A binder at this site on bacterial thioredoxin faces a problem of mixed chemistry. Loops present aromatic rings and exposed backbone beside several arginines, so the binder must cover greasy surface while accommodating groups that are normally satisfied by water.

Target sequence: MNHVQTIEAINEMKEQNDLSLLYISRTQCSVCHALLPQVEELLEEKYPSVAAVHVNADELPEIAGEYSIFTVPVMIVFAEGKEMFRKARFVPMEEFDQQLGKLKEAMEA

Starting antibody Fv: VH: QITLKESGPTLVKPTQTLTLTCTFSGFSLNEGLVWVSWIRQPPGKALEWLASIKSEDSGAYNPSLKSRLTVTKDTSKNQVVLTMTNMDPVDTATYYCARLYYSSFDYWGQGTLVTVSS VL: DIQMTQSPSSLSTSVGDRVTITCRASQDISISLAWYQQKPGKAPKLLIYDADKLESGVASRFSGSGSGTDFTFTISSLQPEDVATYFCQQSIWSSITFGQGTKLEIK

Predicted starting complex, target first:
Amino acid sequence: MNHVQTIEAINEMKEQNDLSLLYISRTQCSVCHALLPQVEELLEEKYPSVAAVHVNADELPEIAGEYSIFTVPVMIVFAEGKEMFRKARFVPMEEFDQQLGKLKEAMEA
Amino acid sequence: QITLKESGPTLVKPTQTLTLTCTFSGFSLNEGLVWVSWIRQPPGKALEWLASIKSEDSGAYNPSLKSRLTVTKDTSKNQVVLTMTNMDPVDTATYYCARLYYSSFDYWGQGTLVTVSS
Amino acid sequence: DIQMTQSPSSLSTSVGDRVTITCRASQDISISLAWYQQKPGKAPKLLIYDADKLESGVASRFSGSGSGTDFTFTISSLQPEDVATYFCQQSIWSSITFGQGTKLEIK
């Protein structure tokens, strides 16, 4: 997952891709460290068409204000640049997979 | 040492606009997941979150009150300003300024009682 | 919009007793829940964050547990200075809501 450090890079991803995911973490976050590999594995295996970027909120503090982030980790899924849903803290992969899958099917219909 | 202090009027008439200032020290809004927030508490009732601010364009607002609220900041003075329009006697409450640090309010001002009365 | 429901609304018990207060979220908030103590005329004080983490300088008789929608706050042995109102709070998404509070008194 590409690590980006600007709001502009996030906006480019959202504009250039039908489905995209923003992953927000911080440096000292054990939950973020544990969750990120699971998300990467799911996208690689089932959703290779979803573009994804990773932002560290300690490196880009503006991210918190831009996306109203009170905590980490947060995942935000966009369709055609519009936020569709988000998940925070402990994220069950089965639940995330189901919701992302429903969104992808809806876009293909 | 982290401190926050509320200042502003303690008596406001119905329909007037309330303006409160939070002066804070010991931390920066430019670091991590840190916000300055306004919370109110009517006498004997629950706390109600009003708004949080991190940058000039990044206010988060209680949806039920959003049309009446504006928060702004002056980074050079470590100040956050709450504006609440069309005050009513039901808005009588203690208004707190607090630091939101990674989803929890770890430091609070002493609060200021604002009475809305004719 | 996430509603937080506390139970009970008030509680009267004896020094040394175990106190349990519950908080229920209207939807899954993971572990993004905090507990506060508020004494009359004072600002709230953070006791517990992330559902079960004790804030620095807070007495070890206070604890929290739970995840998802059901959360519990416990005082293992009530002390006279613990007479206060206790609130839960969530902030998992773009809004913040508090429970209505539990007033704790000593018999």
């Amino acid at each position: 997952m590409n690590h980006v450090q600007t709001i502009e890079a996030i906006n480019e991803m959202k504009e250039q891709n039908d489905l995209s995911l923003l992953y927000i973490s911080r440096t000292q976050c054990s939950v973020c460290h544990a969750l990120l590999p699971q998300v990467e594995e799911l996208l690689e295996e089932k959703y290779p068409s979803v573009a994804a970027v990773h932002v560290n909120a300690d490196e880009l503090p503006e991210i918190a204000g831009e996306y109203s982030i009170f905590t980490v980790p947060v995942m935000i899924v966009f369709a055609e640049g519009k936020e569709m849903f988000r998940k925070a803290r402990f994220v069950p992969m089965e639940e995330f997979d189901q919701q992302l899958g429903k969104l992808k099917e809806a876009m293909e219909a | 040492q982290i401190t926050l202090k509320e200042s502003g009027p303690t008596l406001v008439k119905p329909t007037q606009t309330l303006t409160l200032t939070c002066t804070f020290s010991g931390f920066s809004l430019n670091e991590g997941l840190v916000w300055v927030s306004w919370i109110r508490q009517p006498p004997g009732k629950a706390l109600e979150w009003l708004a949080s601010i991190k940058s000039e364009d990044s206010g988060a607002y209680n949806p039920s009150l959003k049309s009446r609220l504006t928060v702004t900041k002056d980074t050079s003075k470590n100040q956050v300003v709450l504006t609440m329009t069309n005050m009513d006697p039901v808005d009588t409450a203690t208004y707190y300024c607090a630091r939101l640090y990674y989803s929890s309010f770890d430091y609070w001002g002493q609060g200021t009682l604002v009475t809305v009365s004719s | 919009d996430i509603q937080m429901t506390q139970s009970p609304s008030s509680l009267s018990t004896s020094v040394g007793d175990r106190v349990t207060i519950t908080c229920r979220a209207s939807q899954d908030i993971s572990i993004s829940l905090a507990w506060y103590q508020q004494k009359p005329g004072k600002a709230p004080k953070l006791l517990i964050y992330d559902a079960d983490k004790l804030e620095s300088g807070v007495a070890s008789r206070f604890s929290g547990s739970g995840s998802g929608t059901d959360f519990t706050f416990t005082i293992s042995s009530l002390q006279p200075e613990d007479v206060a109102t206790y609130f839960c709070q969530q902030s998992i998404w773009s809004s913040i809501t508090f429970g209505q509070g539990t007033k704790l008194e000593i018999k």

All structures and binding outcomes here are computed, not measured. Numbering runs sequentially along each chain rather than by an antibody scheme. Binder residues are marked VH or VL, and unmarked residues are the target's. Each trial modifies, and is compared with, the parent (the best design so far), which changes only where stated.

## Trial 1: VL 92

Will VL p.Ile92Leu let the binder engage the target more strongly?

Prediction: No, about as strongly. Leucine keeps this CDR-L3 position against Ala88 and reaches Arg89, while VH Leu33 loses Val72, plausibly an even trade.

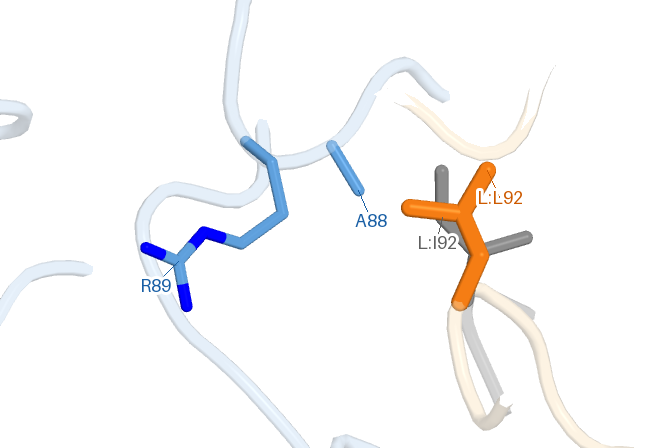
VL p.Ile92Leu beside Ala88 and Arg89, with the old side chain gray, the new one orange and target residues blue. Only one of the repeated predictions is pictured each time, with dashes for its possible hydrogen bonds; a bond that most other predictions lack is treated as absent in the text.

## Trial 2: VL 32 and 93

Does the VL p.Ser32Asp + VL p.Trp93Tyr variant gain or lose affinity?

Prediction: It gains a great deal and becomes the parent. In CDR-L1, serine only grazes Thr71 and Arg89, whereas aspartate forms a salt bridge with Arg89. In CDR-L3, tryptophan rests on Arg86, while the smaller tyrosine also covers Lys87 and Ala88. Charge pairing and a closer fit may both help, but neither is isolated.

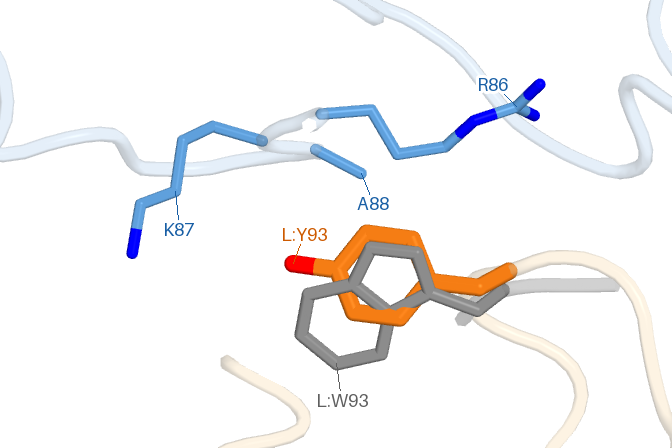
VL p.Trp93Tyr beside Arg86, Lys87 and Ala88.

## Trial 3: VL 50

Hypothetically, would VL p.Asp50Ile make binding worse or better?

Prediction: Much worse. A CDR-L2 salt bridge to Arg89 gives way to a glancing contact. A branched hydrocarbon is probably a poor neighbour for the charged guanidinium group.

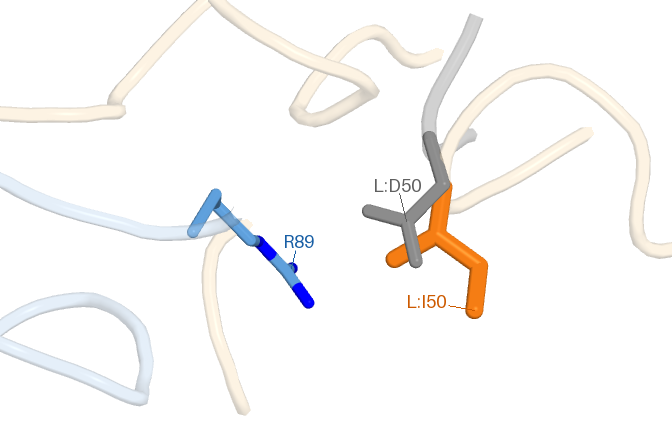
VL p.Asp50Ile beside Arg89.

## Trial 4: VL 93 and 96

Will VL p.Tyr93Trp + VL p.Ile96Leu make the binder hold more strongly?

Prediction: No, far less strongly. Tryptophan gives up tyrosine's close fit along Arg86 to Ala88, while leucine meets Phe70 as isoleucine does. This suggests trouble at VL 93, though the substitutions are not separated.

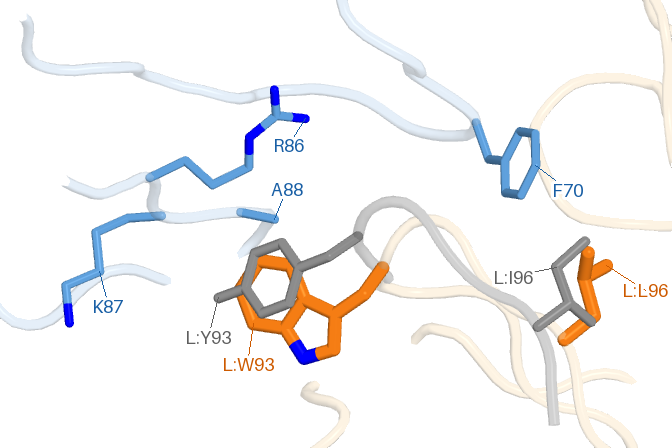
VL p.Tyr93Trp + VL p.Ile96Leu with Phe70, Arg86, Lys87 and Ala88.

## Trial 5: VH 33

Does the VH p.Leu33Trp variant gain or lose affinity?

Prediction: It loses heavily. This CDR-H1 leucine nestles among Ala64, Ile69, Thr71 and Val72. Tryptophan touches more residues, but VH Trp35 loses its hydrogen bond to the Ile69 backbone and its contact with Ser68. The larger ring appears to displace its neighbours.

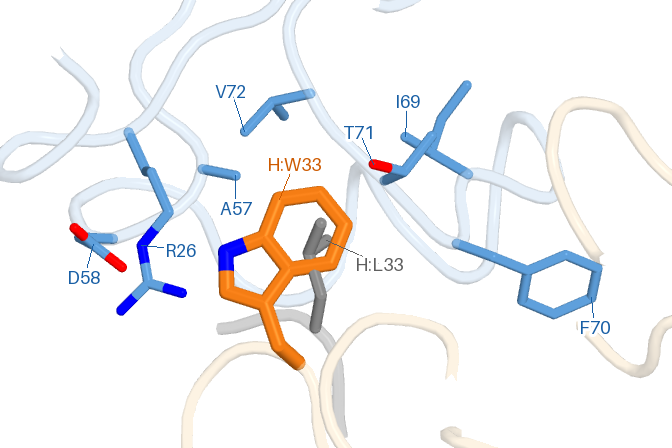
VH p.Leu33Trp among Arg26, Ala57, Asp58 and Ile69 to Val72.

## Trial 6: VH 102 and 103

Would VH p.Tyr102Trp + VH p.Ser103Thr make binding worse or better?

Prediction: Much worse. In the parent's CDR-H3, tyrosine hydrogen-bonds to Arg26 and serine pairs backbone to backbone with Phe70. The variant cannot be placed reliably on the target, so crowding is only a guess.

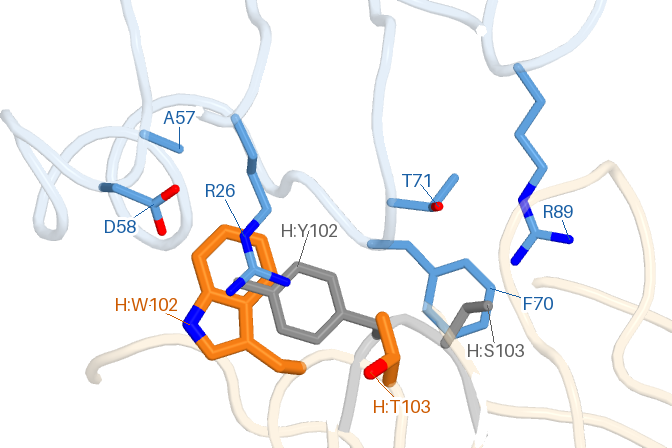
VH p.Tyr102Trp + VH p.Ser103Thr with Arg26, Asp58, Phe70 and Arg89.

## Trial 7: VH 58 and VL 93

Will VH p.Ser58Leu + VL p.Tyr93Asp strengthen binding?

Prediction: No, it weakens greatly. Leucine keeps serine's contact with Gly65 and adds Glu66, but aspartate abandons the Arg86 to Ala88 strand and merely brushes Phe70. Losing the aromatic ring is a plausible cause, though not an isolated one.

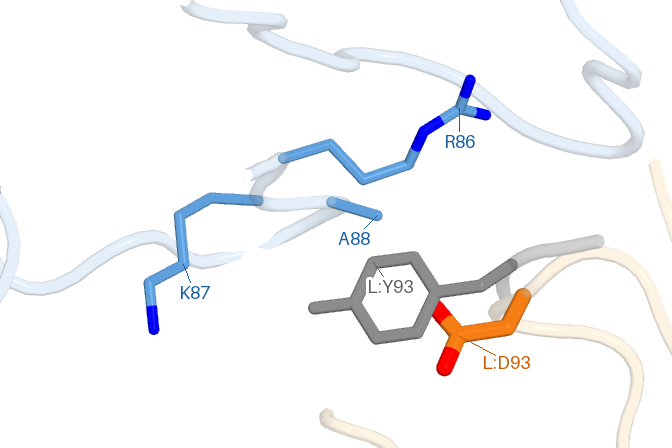
VL p.Tyr93Asp beside Arg86, Lys87 and Ala88.

## Trial 8: VH 33 and 103

Does the VH p.Leu33Trp + VH p.Ser103Ile variant gain or lose affinity?

Prediction: It loses a great deal. Both original residues lie against the loop around Phe70, and no trustworthy complex emerges with the bulkier pair. The tryptophan is already damaging alone, so isoleucine's share is unknown.

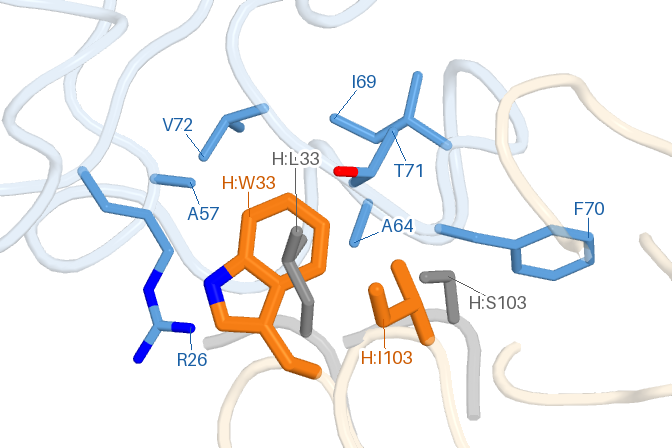
VH p.Leu33Trp + VH p.Ser103Ile with Ala64 and Ile69 to Val72.

## Trial 9: VH 54

Hypothetically, would VH p.Lys54Arg make binding worse or better?

Prediction: Worse. This CDR-H2 lysine lies against Pro61 and Ala64. Arginine exchanges the Pro61 packing for a hydrogen bond to its backbone, and VH Ser58 does likewise at Gly65. Hydrogen bonds compete with water and may not repay the lost packing.

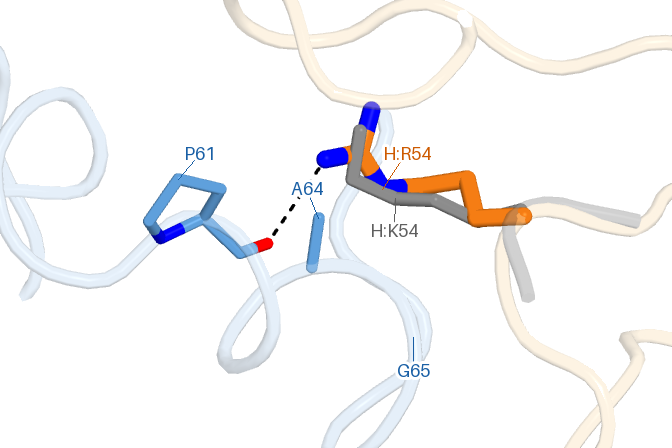
VH p.Lys54Arg beside Pro61, Ala64 and Gly65.

## Trial 10: VH 103 and VL 94

Will VH p.Ser103Arg + VL p.Ser94Arg let the binder engage more strongly?

Prediction: No, far less strongly. VH Arg103 keeps the backbone bond to Phe70 and adds a hydrogen bond to Thr71, while VL Arg94, replacing a barely engaged serine, pairs with Glu83. However, they approach Arg89 and Arg86 respectively, and repulsion probably outweighs these gains.

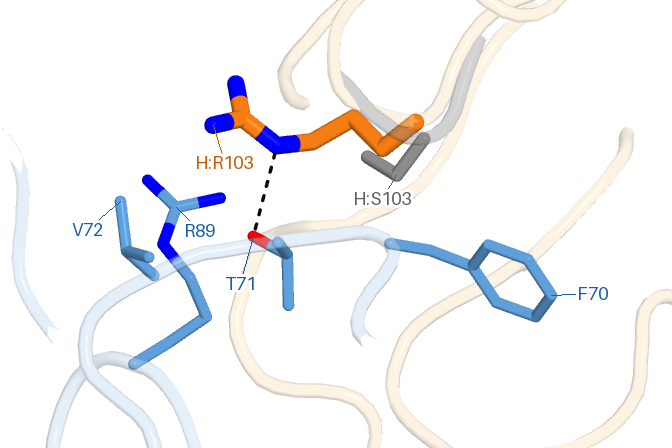
VH p.Ser103Arg with Phe70, Thr71, Val72 and Arg89.

## Trial 11: VL 92 again

On the present parent, does VL p.Ile92Leu bring a gain or loss of affinity?

Prediction: A loss. Leucine leaves Ala88 and Arg89 for Arg86, and the binder shifts, taking VH Trp35 off Gly65 and Ser68 despite new contacts elsewhere. The same substitution is neutral in trial 1, so its effect seems to depend on its neighbours.

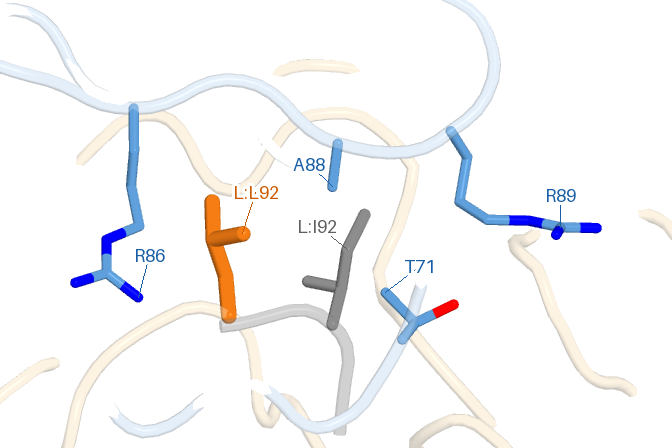
VL p.Ile92Leu with Thr71, Arg86, Ala88 and Arg89.

## Trial 12: VL 31

Would VL p.Ile31Asp make binding worse or better?

Prediction: Better, and the variant becomes the parent. Isoleucine simply leans on Arg89 and Phe90. Aspartate retains the Phe90 contact and forms a salt bridge with Arg89, joining VL Asp32 and VL Asp50. A better charge match probably explains the gain.

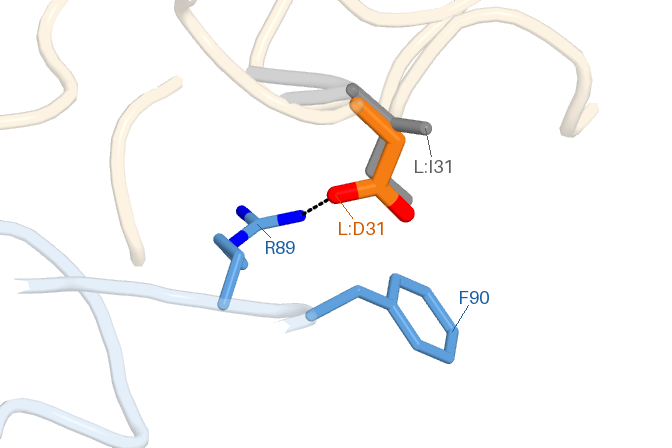
VL p.Ile31Asp beside Arg89 and Phe90.

## Trial 13: VH 31 and VL 50

Will VH p.Glu31Arg + VL p.Asp50Leu strengthen binding?

Prediction: No, it weakens sharply. The glutamate scarcely reaches Pro61, whereas the aspartate pairs with Arg89. The variant's placement is too uncertain to read contacts from, although a hydrocarbon at VL 50 echoes trial 3.

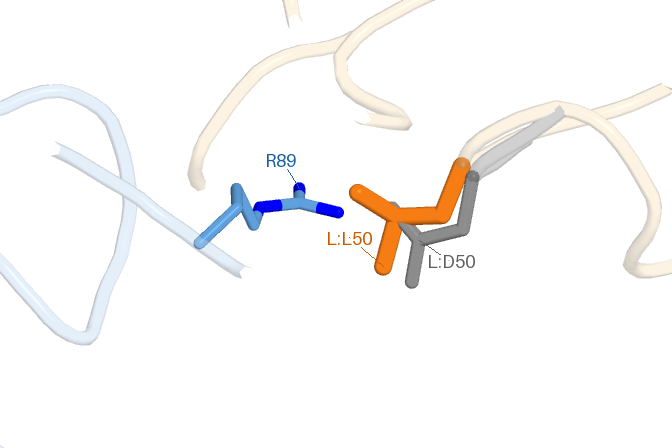
VL p.Asp50Leu beside Arg89, with the variant laid onto the parent's pose.

## Trial 14: VH 31 and VL 32

Does the VH p.Glu31Met + VL p.Asp32Gln variant gain or lose affinity?

Prediction: Neither; affinity is about unchanged. Methionine, like glutamate, only skims Pro61. Glutamine stays against Arg89 and hydrogen-bonds to Thr71, perhaps offsetting the salt bridges lost at both VL 32 and VL 50.

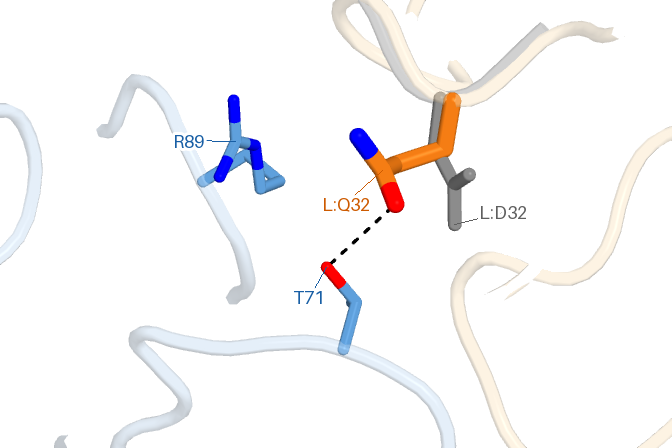
VL p.Asp32Gln beside Thr71 and Arg89.

## Trial 15: VH 102

Hypothetically, would VH p.Tyr102Phe make binding worse or better?

Prediction: Neither, to any clear degree. The ring still rests on Arg26, although the hydrogen bond to Asp58 disappears, as does the VL Asp32 salt bridge. The ring seems to matter more than its hydroxyl.

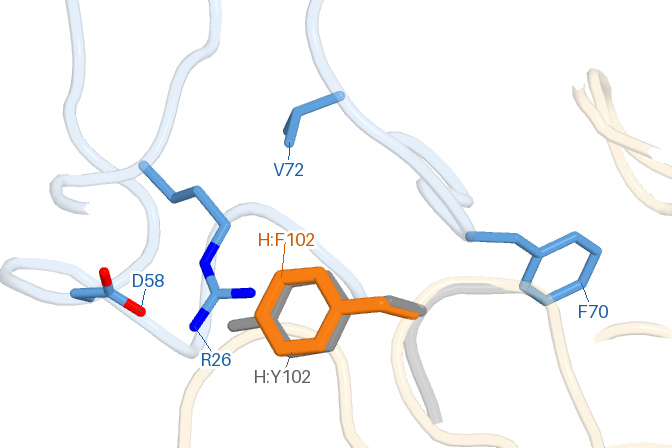
VH p.Tyr102Phe with Arg26, Asp58, Phe70 and Val72.

## Trial 16: VL 30 and 95

Will VL p.Ser30Arg + VL p.Ser95Asp let the binder engage more strongly?

Prediction: No, about as strongly. Arginine keeps serine's contacts with Arg89 and Phe90, adding a salt bridge to Glu95 and a hydrogen bond to the Ala88 backbone. VL 95 remains at the fringe of Phe70. Lost VH contacts with Ala64 and Asp58 may cancel the gains.

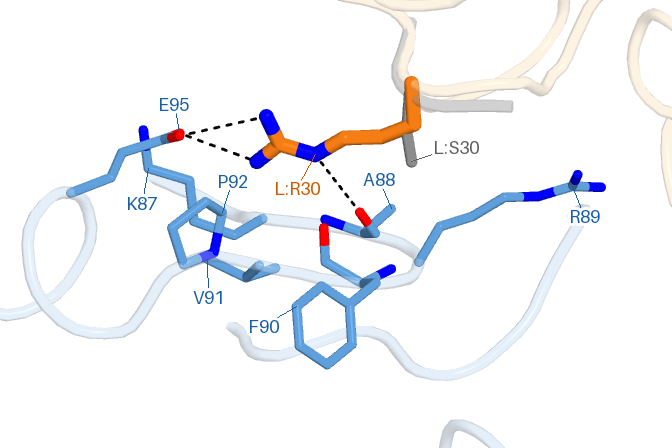
VL p.Ser30Arg with Ala88, Arg89, Phe90 and Glu95.

## Trial 17: VL 96

Does the VL p.Ile96Val variant gain or lose affinity?

Prediction: Neither; it stays about level. The shorter valine still meets Phe70. VH Trp49 and VH Ser52 gain contact with that ring as VL Ser91 loses it, suggesting that the pocket adjusts.

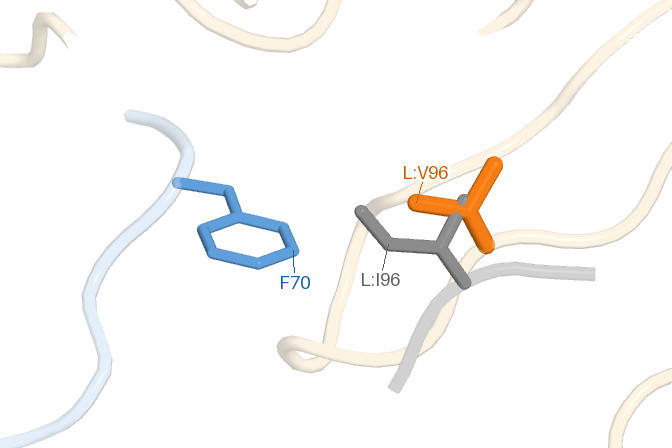
VL p.Ile96Val beside Phe70.

## What this target asks of a binder

The best design carries VL p.Ile31Asp + VL p.Ser32Asp + VL p.Trp93Tyr. It is predicted to bind far better than the starting Fv, through a confidently modelled interface.

Final sequence: VH: QITLKESGPTLVKPTQTLTLTCTFSGFSLNEGLVWVSWIRQPPGKALEWLASIKSEDSGAYNPSLKSRLTVTKDTSKNQVVLTMTNMDPVDTATYYCARLYYSSFDYWGQGTLVTVSS VL: DIQMTQSPSSLSTSVGDRVTITCRASQDISDDLAWYQQKPGKAPKLLIYDADKLESGVASRFSGSGSGTDFTFTISSLQPEDVATYFCQQSIYSSITFGQGTKLEIK

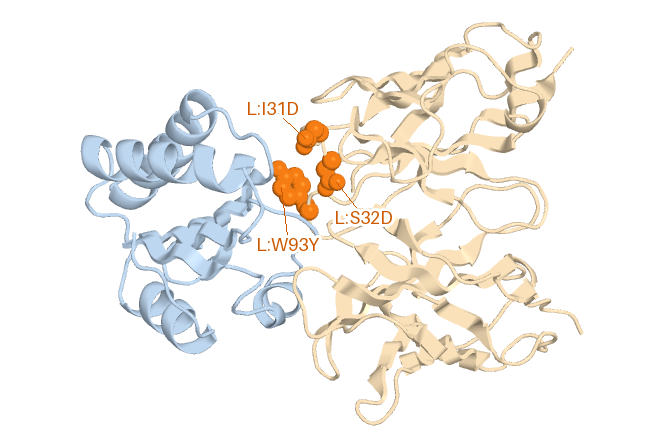
The whole final complex, with the target pale blue, the binder pale orange and side chains that differ from the start as orange spheres.

The predictions favor an acidic, polar setting for Arg89, supplied by aspartates at VL 31, 32 and 50, although glutamine appears acceptable at VL 32. Along the Arg86 to Ala88 strand, they favor VL Tyr93 with VL Ile92 beside it.

Around the Phe70 loop, they favor the existing fit: medium-sized VH Leu33, VH Trp35 and small VH Ser103 bonded to the target's backbone, and isoleucine or valine at VL 96. Tyrosine or phenylalanine suits VH 102 against Arg26, and lysine is preferred to arginine at VH 54.

The models argue against hydrocarbon side chains at VL 50 and tryptophan at VH 33. Less certainly, since the evidence comes from paired substitutions, they also disfavor bulk at VH 103 and positive charge close to Arg86 or Arg89. Added contacts alone do not ensure stronger predicted binding, especially when they cost contacts already in place.